# Designing an antibody against a Streptococcus capsid protein

The target is a capsid protein from Streptococcus, possibly a single domain of it. The binding site covers one face of a beta sheet, its flanking loops and part of a helix.

Target sequence: MDFLQRLKDSINQIPDLPFKMKVGYLDDSESLVVYTLPNSAVKREYYDGTKELTLNLEIAIKSQDGQMAEATLWSISSHLESLTELVSSDDSFTFEDIEVASRPFVNAVHERGWLVFLLNAKANITQFKKEKQK

The binder is an antibody Fv, which starts as: VH: QVQLQQSGPELVRPGVSVKISCKGSGHDINAFYDHWVRQSHVKSLEWIGVILPRLDVANYNQRFKGKATMTVDKSSSTAYLELARLTSEDSAIYYCSRILDDVNEQKSYWGQGTTLTVSS VL: DIMLTQSPLSLPVSLGDQASISCRSSQGLLDFNGNTFLEWYLQKPGQSPKLLIYKVSNRASGVPDRFSGSGSGTDFILKISRVEAEDLGVYYCFQQQNFQPTFGGGTKLEIK

Computed backbone of the complex, before any changes:
Amino acid sequence: MDFLQRLKDSINQIPDLPFKMKVGYLDDSESLVVYTLPNSAVKREYYDGTKELTLNLEIAIKSQDGQMAEATLWSISSHLESLTELVSSDDSFTFEDIEVASRPFVNAVHERGWLVFLLNAKANITQFKKEKQK
Amino acid sequence: QVQLQQSGPELVRPGVSVKISCKGSGHDINAFYDHWVRQSHVKSLEWIGVILPRLDVANYNQRFKGKATMTVDKSSSTAYLELARLTSEDSAIYYCSRILDDVNEQKSYWGQGTTLTVSS
Amino acid sequence: DIMLTQSPLSLPVSLGDQASISCRSSQGLLDFNGNTFLEWYLQKPGQSPKLLIYKVSNRASGVPDRFSGSGSGTDFILKISRVEAEDLGVYYCFQQQNFQPTFGGGTKLEIK
């Protein structure tokens, strides 16, 4: 199911994004990432294997430039709040909505003062399963 | 159910180090923010720092840099606080706290506390 | 550091009274998304602190509706509409608005 890839591609179209978002985890240097949190939930499951899901998402930016990092998350938050459509490339999901929140967080990885900012979101989607012969 | 069990009380001499543990059960530690807080009669509650196991990142109160070191063993759901070069001013009750923070929900879980006494 | 100043330091009450506890921040608490990360904790005698209120006014799970939080900018208030015996203890405000979270000094709610 390609939801995170489509979300990443949507965010990477934001003008003036200082660097590209990746699906995955933070690097040792400047990075912008998105991943699912372990507490995502199935809201409803149907007999054909279709699932209504709530995906708990986290976007993390690591930088030595705190003003740029904060501004980047603001741009992403605004983009997500206006997001009405996200289309699967293989029809594996439909997008319903996304809610956004944020919490500032600082990490001093080295004495150089690396900062990590986080943006949390909840996406409601319907996931489809390819089905049986008949 | 989320439960946090801390290691027992410590009575130590000045100048040594101590390592306090906080073992969790009933949850995936990667969903949480792991905080350490201490409480003394003089300064009341002081935030020591936070570690985020899923990203392997930590942030310390500036007053505790060089004093405190936080680590996590994800496989055992155990957080550790090591305190170096102890003085009598480090005597306090030390708490671990794990925070689950979602878009519209925050849950907070606390260990029972570990009393540290540094006698001169 | 952002300093949080609580008042009063001690609040004697009779059971059933209303109680109000103030927390004043040395600077405004607002992030780039318009969120204010101010929390209230209760520590009962011999117990660990427990979360009552997060983000100024949201009650944590299991917290009775007699507790309410309000405020903005630098001034925040926790109200208890009808004090019960289980509400006695020390109340702390806590901010995590920046990268150096801090606690207030505490307010002891006690029987007259």
């Amino acid at each position: 199911m390609d939801f995170l890839q489509r979300l990443k591609d949507s965010i990477n179209q934001i003008p003036d994004l200082p660097f590209k978002m990746k699906v995955g985890y933070l690097d040792d240097s400047e990075s912008l990432v998105v991943y699912t949190l372990p507490n995502s939930a199935v809201k409803r499951e149907y007999y054909d294997g279709t699932k209504e899901l709530t995906l708990n998402l986290e976007i993390a930016i690591k930088s030595q430039d705190g003003q740029m990092a904060e501004a980047t998350l603001w741009s992403i938050s605004s983009h997500l709040e206006s997001l009405t459509e996200l289309v699967s490339s293989d029809d594996s999901f439909t997008f319903e909505d996304i809610e956004v929140a944020s919490r500032p967080f600082v990490n001093a990885v080295h004495e150089r003062g690396w900062l990590v900012f986080l943006l949390n979101a909840k996406a409601n989607i319907t996931q489809f399963k390819k089905e049986k012969q008949k | 159910q989320v439960q946090l069990q801390q290691s027992g009380p410590e009575l130590v001499r000045p100048g040594v180090s101590v390592k306090i543990s906080c073992k969790g059960s009933g949850h995936d530690i990667n969903a949480f923010y792991d905080h350490w807080v201490r409480q003394s009669h003089v300064k009341s509650l002081e935030w020591i720092g936070v570690i985020l196991p899923r990203l392997d990142v930590a942030n310390y109160n500036q007053r505790f840099k060089g004093k405190a070191t936080m680590t996590v063993d994800k496989s055992s759901s155990t957080a550790y606080l090591e305190l170096a070069r102890l003085t009598s001013e480090d005597s306090a009750i030390y708490y671990c706290s794990r925070i689950l923070d979602d878009v519209n929900e925050q849950k907070s879980y606390w260990g029972q506390g570990t009393t540290l006494t540094v006698s001169s | 550091d952002i300093m949080l100043t609580q008042s009063p330091l001690s609040l004697p009450v009779s059971l059933g009274d209303q109680a109000s506890i103030s927390c004043r921040s040395s600077q405004g608490l607002l992030d780039f998304n318009g969120n204010t990360f101010l929390e209230w904790y209760l520590q009962k005698p011999g117990q660990s602190p427990k979360l009552l209120i997060y983000k100024v006014s949201n009650r944590a799970s299991g917290v009775p509706d007699r507790f309410s939080g309000s405020g903005s900018g630098t001034d925040f208030i926790l109200k208890i509409s009808r004090v019960e015996a289980e509400d006695l203890g020390v109340y702390y405000c806590f901010q995590q608005q920046n990268f150096q979270p801090t606690f207030g000094g505490g307010t002891k709610l006690e029987i007259k």

Heavy-chain residues carry the prefix H:, light-chain residues L:, and target residues no prefix. Numbering runs sequentially along each chain. All structures and effects on binding are computational judgments from modelled complexes, not measurements.

## 1. H:Arg54 to Lys

If H:Arg54 is changed to Lys, predicted binding drops sharply from that of the starting design. This CDR-H2 arginine lies against Leu37 and forms a salt bridge with Glu58, whereas the mutant cannot be placed reliably on the target. Lysine keeps the charge, so arginine's longer reach or flat guanidinium group probably matters. The starting design stays.

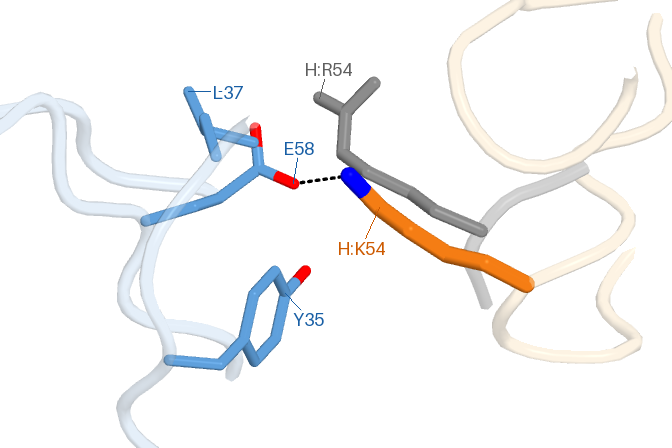
H:Arg54 to Lys near Tyr35, Leu37 and Glu58, with the old side chain gray, the new one orange and target residues blue. Only one of the repeated predictions is pictured each time, with dashes for its possible hydrogen bonds; the text counts only contacts that most of the models share.

## 2. H:Gln106 to Asn

The H:Gln106 to Asn mutant is modelled as a severely compromised binder. In CDR-H3, the glutamine hydrogen-bonds to Arg103; asparagine, one methylene shorter, holds no lasting contact. H:Asp101 gains a hydrogen bond to Asn120 but also comes close to the like-charged Glu58. Lost reach and this repulsion may both contribute, and the mutation is dropped.

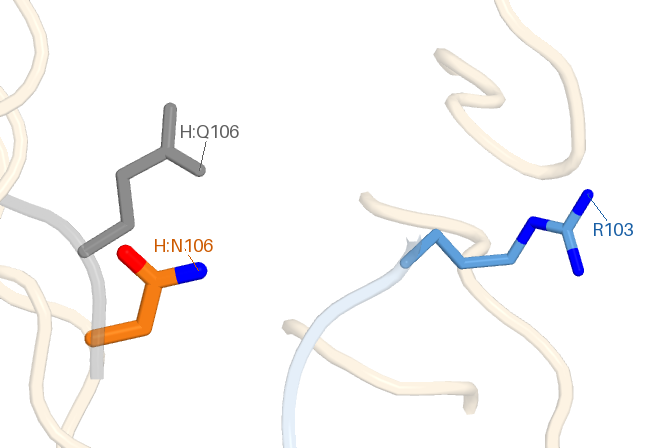
H:Gln106 to Asn beside Arg103.

## 3. H:Asp28 to Asn, H:Asn30 to Tyr and H:Leu55 to Phe

With H:Asp28 to Asn, H:Asn30 to Tyr and H:Leu55 to Phe together, binding is expected to decrease steeply. Beforehand, H:Asp28 in CDR-H1 rests on Pro38, H:Asn30 grazes it, and H:Leu55 in CDR-H2 sits against Leu26 and Tyr35. The mutant has no dependable binding arrangement. The added rings may crowd the interface, but no single mutation can be blamed, and none is kept.

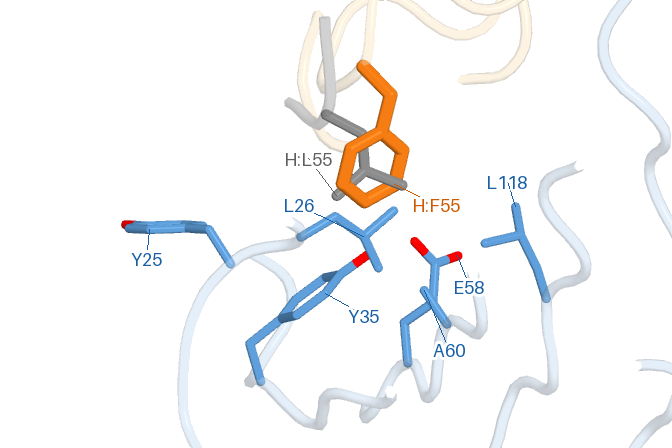
H:Leu55 to Phe among Leu26, Tyr35, Ala60 and Leu118.

## 4. H:Ala58 to Ile, H:Asp101 to Gln and H:Asn104 to Asp

For H:Ala58 to Ile, H:Asp101 to Gln and H:Asn104 to Asp, the computed verdict is favorable. In CDR-H3, H:Gln101 still lies against Arg103, with a hydrogen bond replacing the salt bridge. H:Asp104 gives up a hydrogen bond to Glu99, now a like-charged neighbor, and pairs with Lys122 as H:Asp102 lets go of it. Position 58 in CDR-H2 only brushes the loop around Ala108 either way, and L:Phe99 gains contact with Leu115.

These trade-offs single out no cause. All three mutations carry forward in the best design so far.

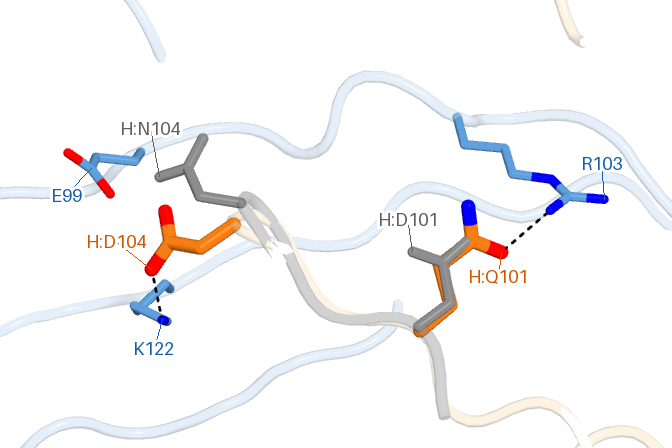
H:Asp101 to Gln and H:Asn104 to Asp with Glu99, Arg103 and Lys122.

## 5. H:Leu55 to Phe, H:Val57 to Ile and L:Phe32 to Trp

Given H:Leu55 to Phe, H:Val57 to Ile and L:Phe32 to Trp, the binder is predicted to bind far worse than the best design so far. Each mutation enlarges a contacting side chain: H:Leu55 meets Leu26 and Tyr35, H:Val57 meets Asn107, and L:Phe32 in CDR-L1 meets Glu70 and Trp74. No convincing complex emerges, and the set is discarded. H:Phe55 also appears in mutant 3, which makes it a suspect, though it is never tested alone.

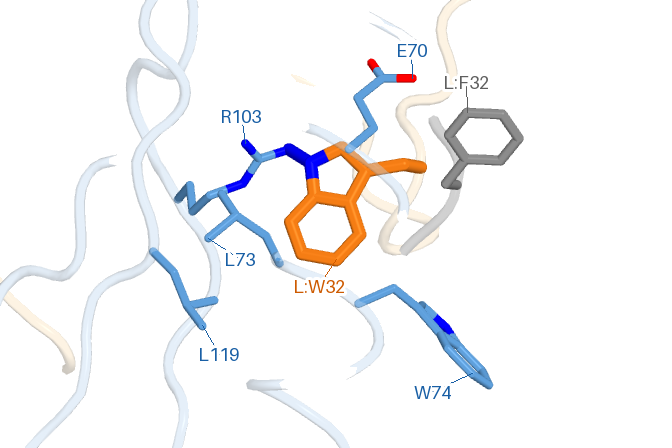
L:Phe32 to Trp near Glu70, Leu73 and Trp74.

## 6. H:Leu52 to Tyr

If H:Leu52 becomes Tyr, computed binding goes down. This CDR-H2 leucine only skims Asn107 and Leu118, while tyrosine presses against Leu118 and Glu58 and hydrogen-bonds to the latter. H:Arg54 gains contact with Tyr35 but loses its Glu58 salt bridge, and H:Asp28 leaves Pro38. The tyrosine seems to displace a more valuable partner for Glu58, so leucine stays.

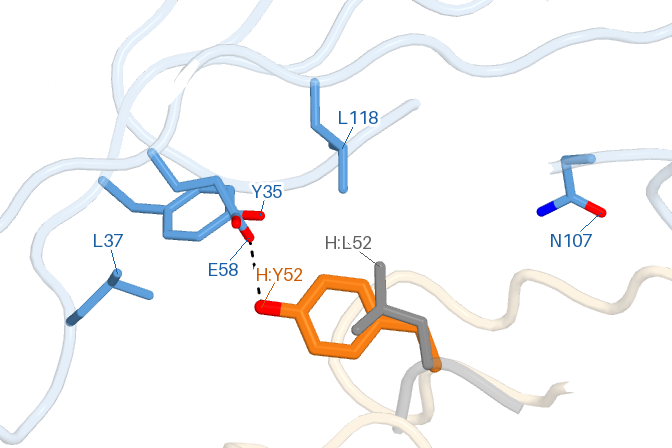
H:Leu52 to Tyr near Tyr35, Glu58 and Leu118.

## 7. L:Phe32 to Tyr

The L:Phe32 to Tyr mutant behaves in the model much like the best design so far. Both rings lie against Glu70 and Trp74 on the helix, and the added hydroxyl finds no evident partner. H:Asp102 recovers its salt bridge with Lys122, without a net benefit. The mutation is not adopted.

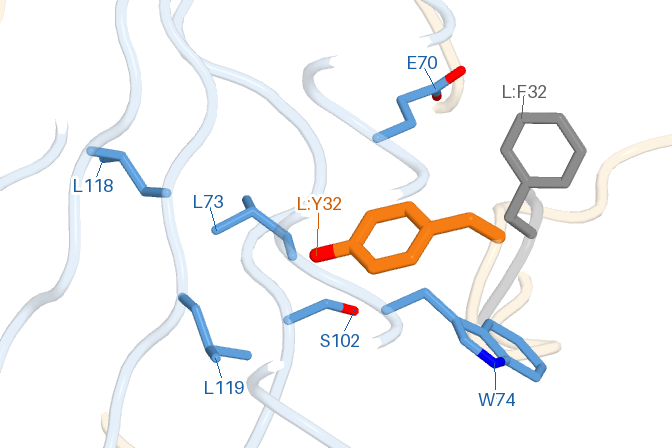
L:Phe32 to Tyr near Glu70, Leu73, Trp74 and Ser102.

## 8. H:Ala31 to Val, H:Val50 to Leu and L:Lys55 to Gln

Once H:Ala31 to Val, H:Val50 to Leu and L:Lys55 to Gln are combined, binding is expected to decrease. H:Val31 adds Asn39 to alanine's contact with Pro38, and position 50 remains in glancing contact with Asn107. In CDR-L2, L:Gln55 hydrogen-bonds to Arg103, where lysine had no stable partner. H:Asp102 again pairs with Lys122. These apparent gains do not explain the decline, and the set is rejected.

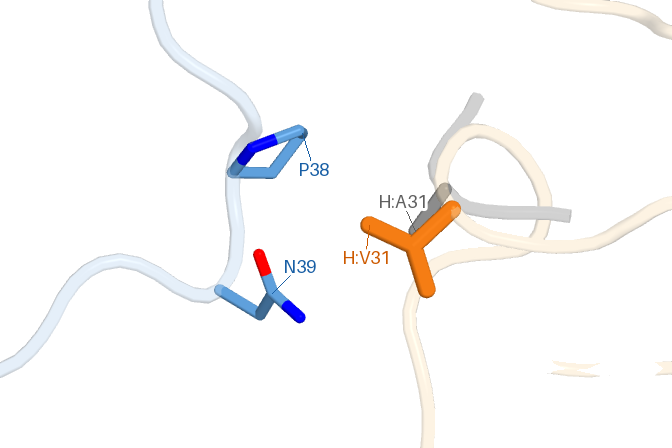
H:Ala31 to Val beside Pro38 and Asn39.

## 9. H:Gln101 to Asn

Looking at H:Gln101 to Asn, the predicted effect on binding is about neutral. The shorter amide still rests on Arg103 but loses its hydrogen bond, while the bridge from H:Asp102 to Lys122 returns. Either that hydrogen bond contributes little or the changes offset each other. Glutamine stays.

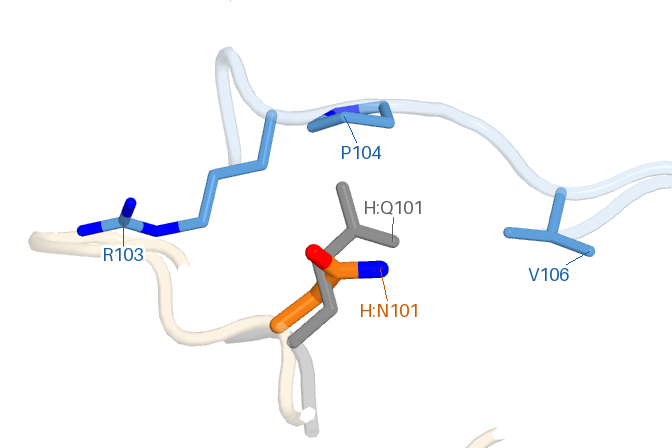
H:Gln101 to Asn near Arg103, Pro104 and Val106.

## 10. H:Ala31 to Trp, H:Leu100 to Tyr and L:Phe32 to Arg

If the binder is given H:Ala31 to Trp, H:Leu100 to Tyr and L:Phe32 to Arg, it is predicted to bind better. Alanine reached only Pro38, but H:Trp31 also spreads over Tyr25, Tyr35 and Leu37. H:Tyr100 in CDR-H3 settles on Pro38, where leucine merely grazed Asn39. L:Arg32 trades contact with Trp74 for a salt bridge with Glu70.

Around them, H:Arg54 shifts from Leu37 to Tyr35, H:Leu55 reaches Leu118, H:Asp102 meets Asn56 and H:Asp28 leaves Pro38. Wider nonpolar coverage and the new charge pair are both plausible causes, but cannot be separated. This mutant becomes the best design so far.

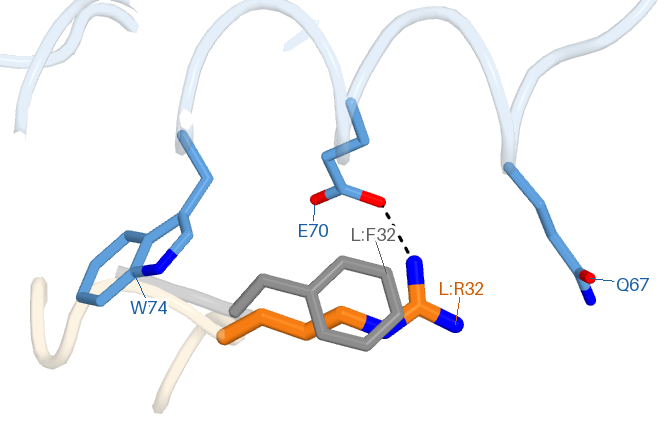
L:Phe32 to Arg with Gln67, Glu70 and Trp74.

## 11. H:Arg54 to Gly, L:Asn33 to Thr and L:Asn98 to Ser

If H:Arg54 to Gly, L:Asn33 to Thr and L:Asn98 to Ser are applied, predicted binding falls a long way. The antibody docks differently: H:Gly54 makes a backbone hydrogen bond with Met1, in place of arginine's hold on Tyr35 and Glu58. Light-chain position 33 moves from Trp74 to Ala101, and position 98 loses its faint touch on Phe105. Removing the arginine is a likely cause, given mutant 1, but is not isolated here. None of these mutations is kept.

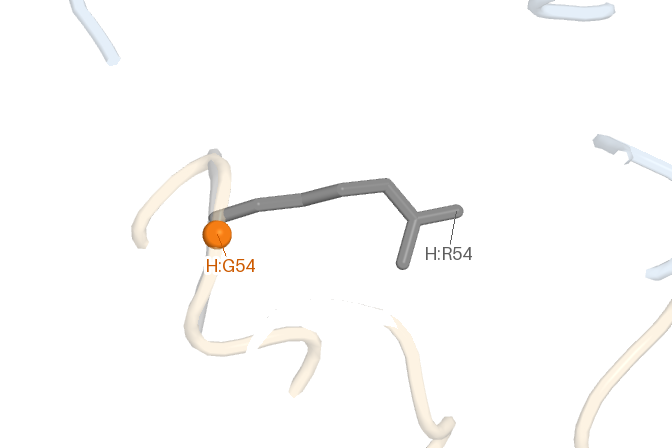
H:Arg54 to Gly, with the old binder laid onto the new pose and no target residue close enough to draw.

## 12. H:Tyr33 to Asp

The H:Tyr33 to Asp mutant is computed to be an improved binder. By now this CDR-H1 tyrosine only brushes Arg103, Val106 and Leu118, whereas aspartate forms a salt bridge with Arg103. H:Leu55 loses Leu118, and H:Arg54 comes close to the like-charged Arg103. The new charge pair apparently outweighs those costs, perhaps also softening the repulsion between the arginines. The mutation joins the best design so far.

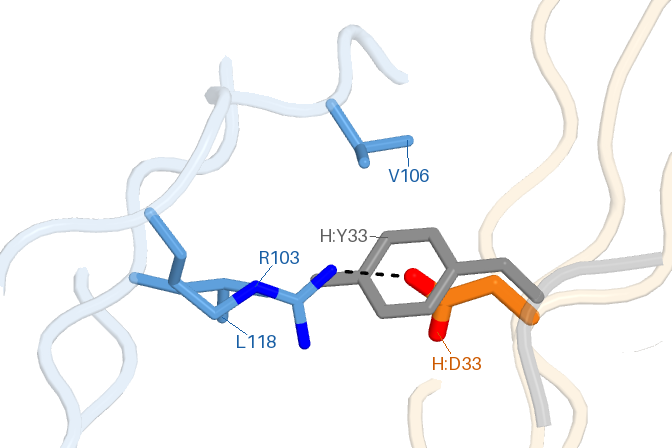
H:Tyr33 to Asp with Arg103, Val106 and Leu118.

## 13. H:Arg54 to Leu, H:Tyr100 to Asn and L:Phe37 to Met

With H:Arg54 to Leu, H:Tyr100 to Asn and L:Phe37 to Met, binding is expected to decrease greatly. Leucine cannot reproduce arginine's hydrogen bond to Tyr35 or its bridge to Glu58. The other mutations remove rings, that of H:Tyr100 from Pro38 and Asn39, and that of L:Phe37 from Ser102, Arg103 and Pro104. The mutant finds no trustworthy placement, and any of these losses could contribute. It is set aside.

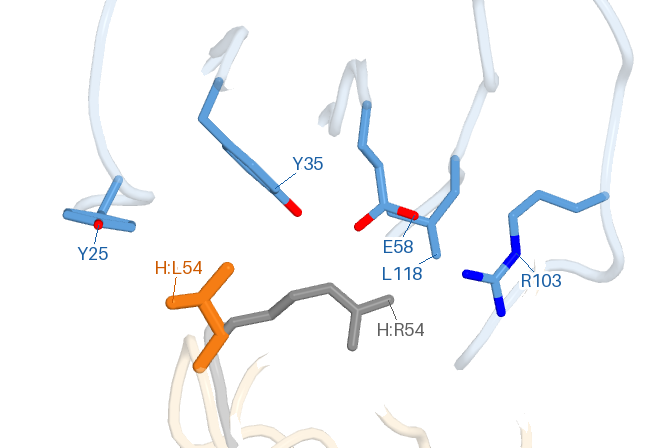
H:Arg54 to Leu, laid onto the earlier design's pose, near Tyr35, Glu58 and Arg103.

## 14. H:Leu52 to Ile

For H:Leu52 to Ile, the computed verdict is roughly neutral. Isoleucine contacts Val106, where leucine only skimmed Leu118. H:Leu55 swaps Tyr35 and Ala60 for Val116 and Leu118, and H:Arg54 loses its hydrogen bond to Tyr35. Unlike tyrosine, this compact side chain spares the Glu58 salt bridge, which may explain why it is tolerated. Leucine is retained.

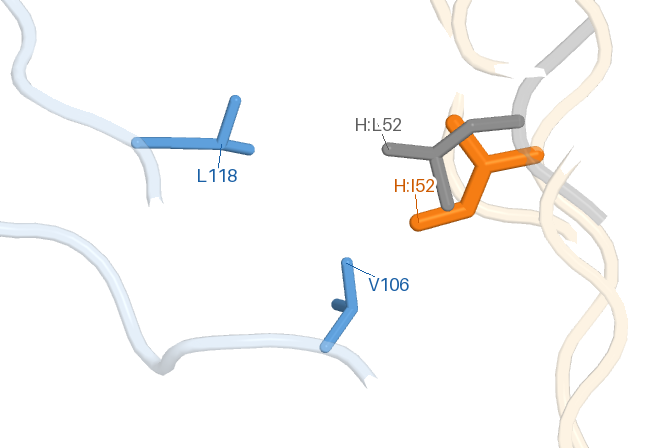
H:Leu52 to Ile near Val106 and Leu118.

## 15. H:Arg54 to Asn, H:Tyr100 to Gln and H:Val103 to Leu

Given H:Arg54 to Asn, H:Tyr100 to Gln and H:Val103 to Leu, the antibody is predicted to bind much worse. H:Asn54 loses Glu58 and scarcely reaches Tyr35, while H:Gln100 loses Pro38 and only grazes Asn39. H:Leu103 keeps valine's contacts with Ala101, Asn120, Ala121 and Lys122, so the first two mutations are likelier causes. Small shifts elsewhere, including relief of repulsion near Glu70 and Glu99, do not compensate. The set is dropped.

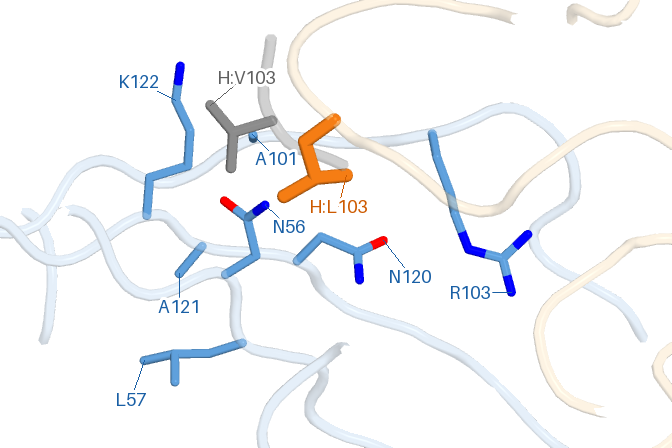
H:Val103 to Leu among Ala101, Asn120, Ala121 and Lys122.

## 16. H:Ile99 to Thr

If H:Ile99 is changed to Thr, predicted binding stays about flat. Neither side chain at this CDR-H3 position holds a contact with the target, and threonine's similar branched shape probably leaves the loop undisturbed. Isoleucine stays.

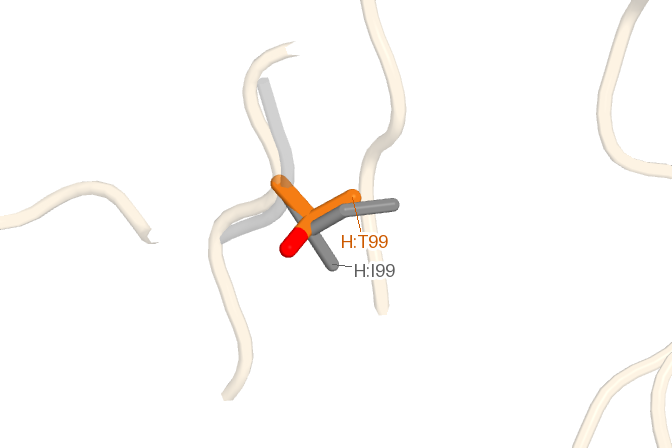
H:Ile99 to Thr, with no target residue close enough to draw.

## The final design and what the target asks for

The best design overall is mutant 12, which includes the mutations from mutants 4 and 10. It is predicted to bind far better than the start, with a confidently modelled interface.

Final sequence: VH: QVQLQQSGPELVRPGVSVKISCKGSGHDINWFDDHWVRQSHVKSLEWIGVILPRLDVINYNQRFKGKATMTVDKSSSTAYLELARLTSEDSAIYYCSRIYQDVDEQKSYWGQGTTLTVSS VL: DIMLTQSPLSLPVSLGDQASISCRSSQGLLDRNGNTFLEWYLQKPGQSPKLLIYKVSNRASGVPDRFSGSGSGTDFILKISRVEAEDLGVYYCFQQQNFQPTFGGGTKLEIK

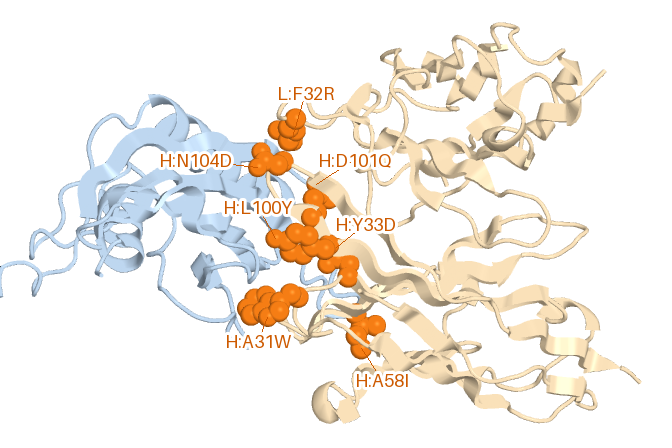
The final complex, with the target pale blue, the binder pale orange and side chains that differ from the start as orange spheres.

The predictions favor well-placed charge partners. The clearest are H:Arg54 for Glu58 and H:Asp33 for Arg103, each supported by a single-mutation comparison. L:Arg32 for Glu70 and H:Asp104 for Lys122 follow the same logic, though each arrives with other mutations.

Between these pairs, the favored design places aromatic rings on exposed surfaces: H:Trp31 over Tyr35, Leu37 and Pro38, H:Tyr100 over Pro38 and Asn39, and L:Phe37 along Ser102 to Pro104. Compact aliphatic side chains cover the sheet, with H:Leu55 at Leu26, Tyr35 and Ala60, and H:Val103 at Ala101 and Ala121. Heavy-chain positions 52, 99 and 101 and light-chain position 32 tolerate the conservative swaps tried singly.

The predictions argue against replacing H:Arg54, even with lysine, against shortening H:Gln106, and against a tyrosine at heavy-chain position 52 that competes for Glu58. More tentatively, they disfavor a ring at heavy-chain position 55 and amides in place of H:Tyr100.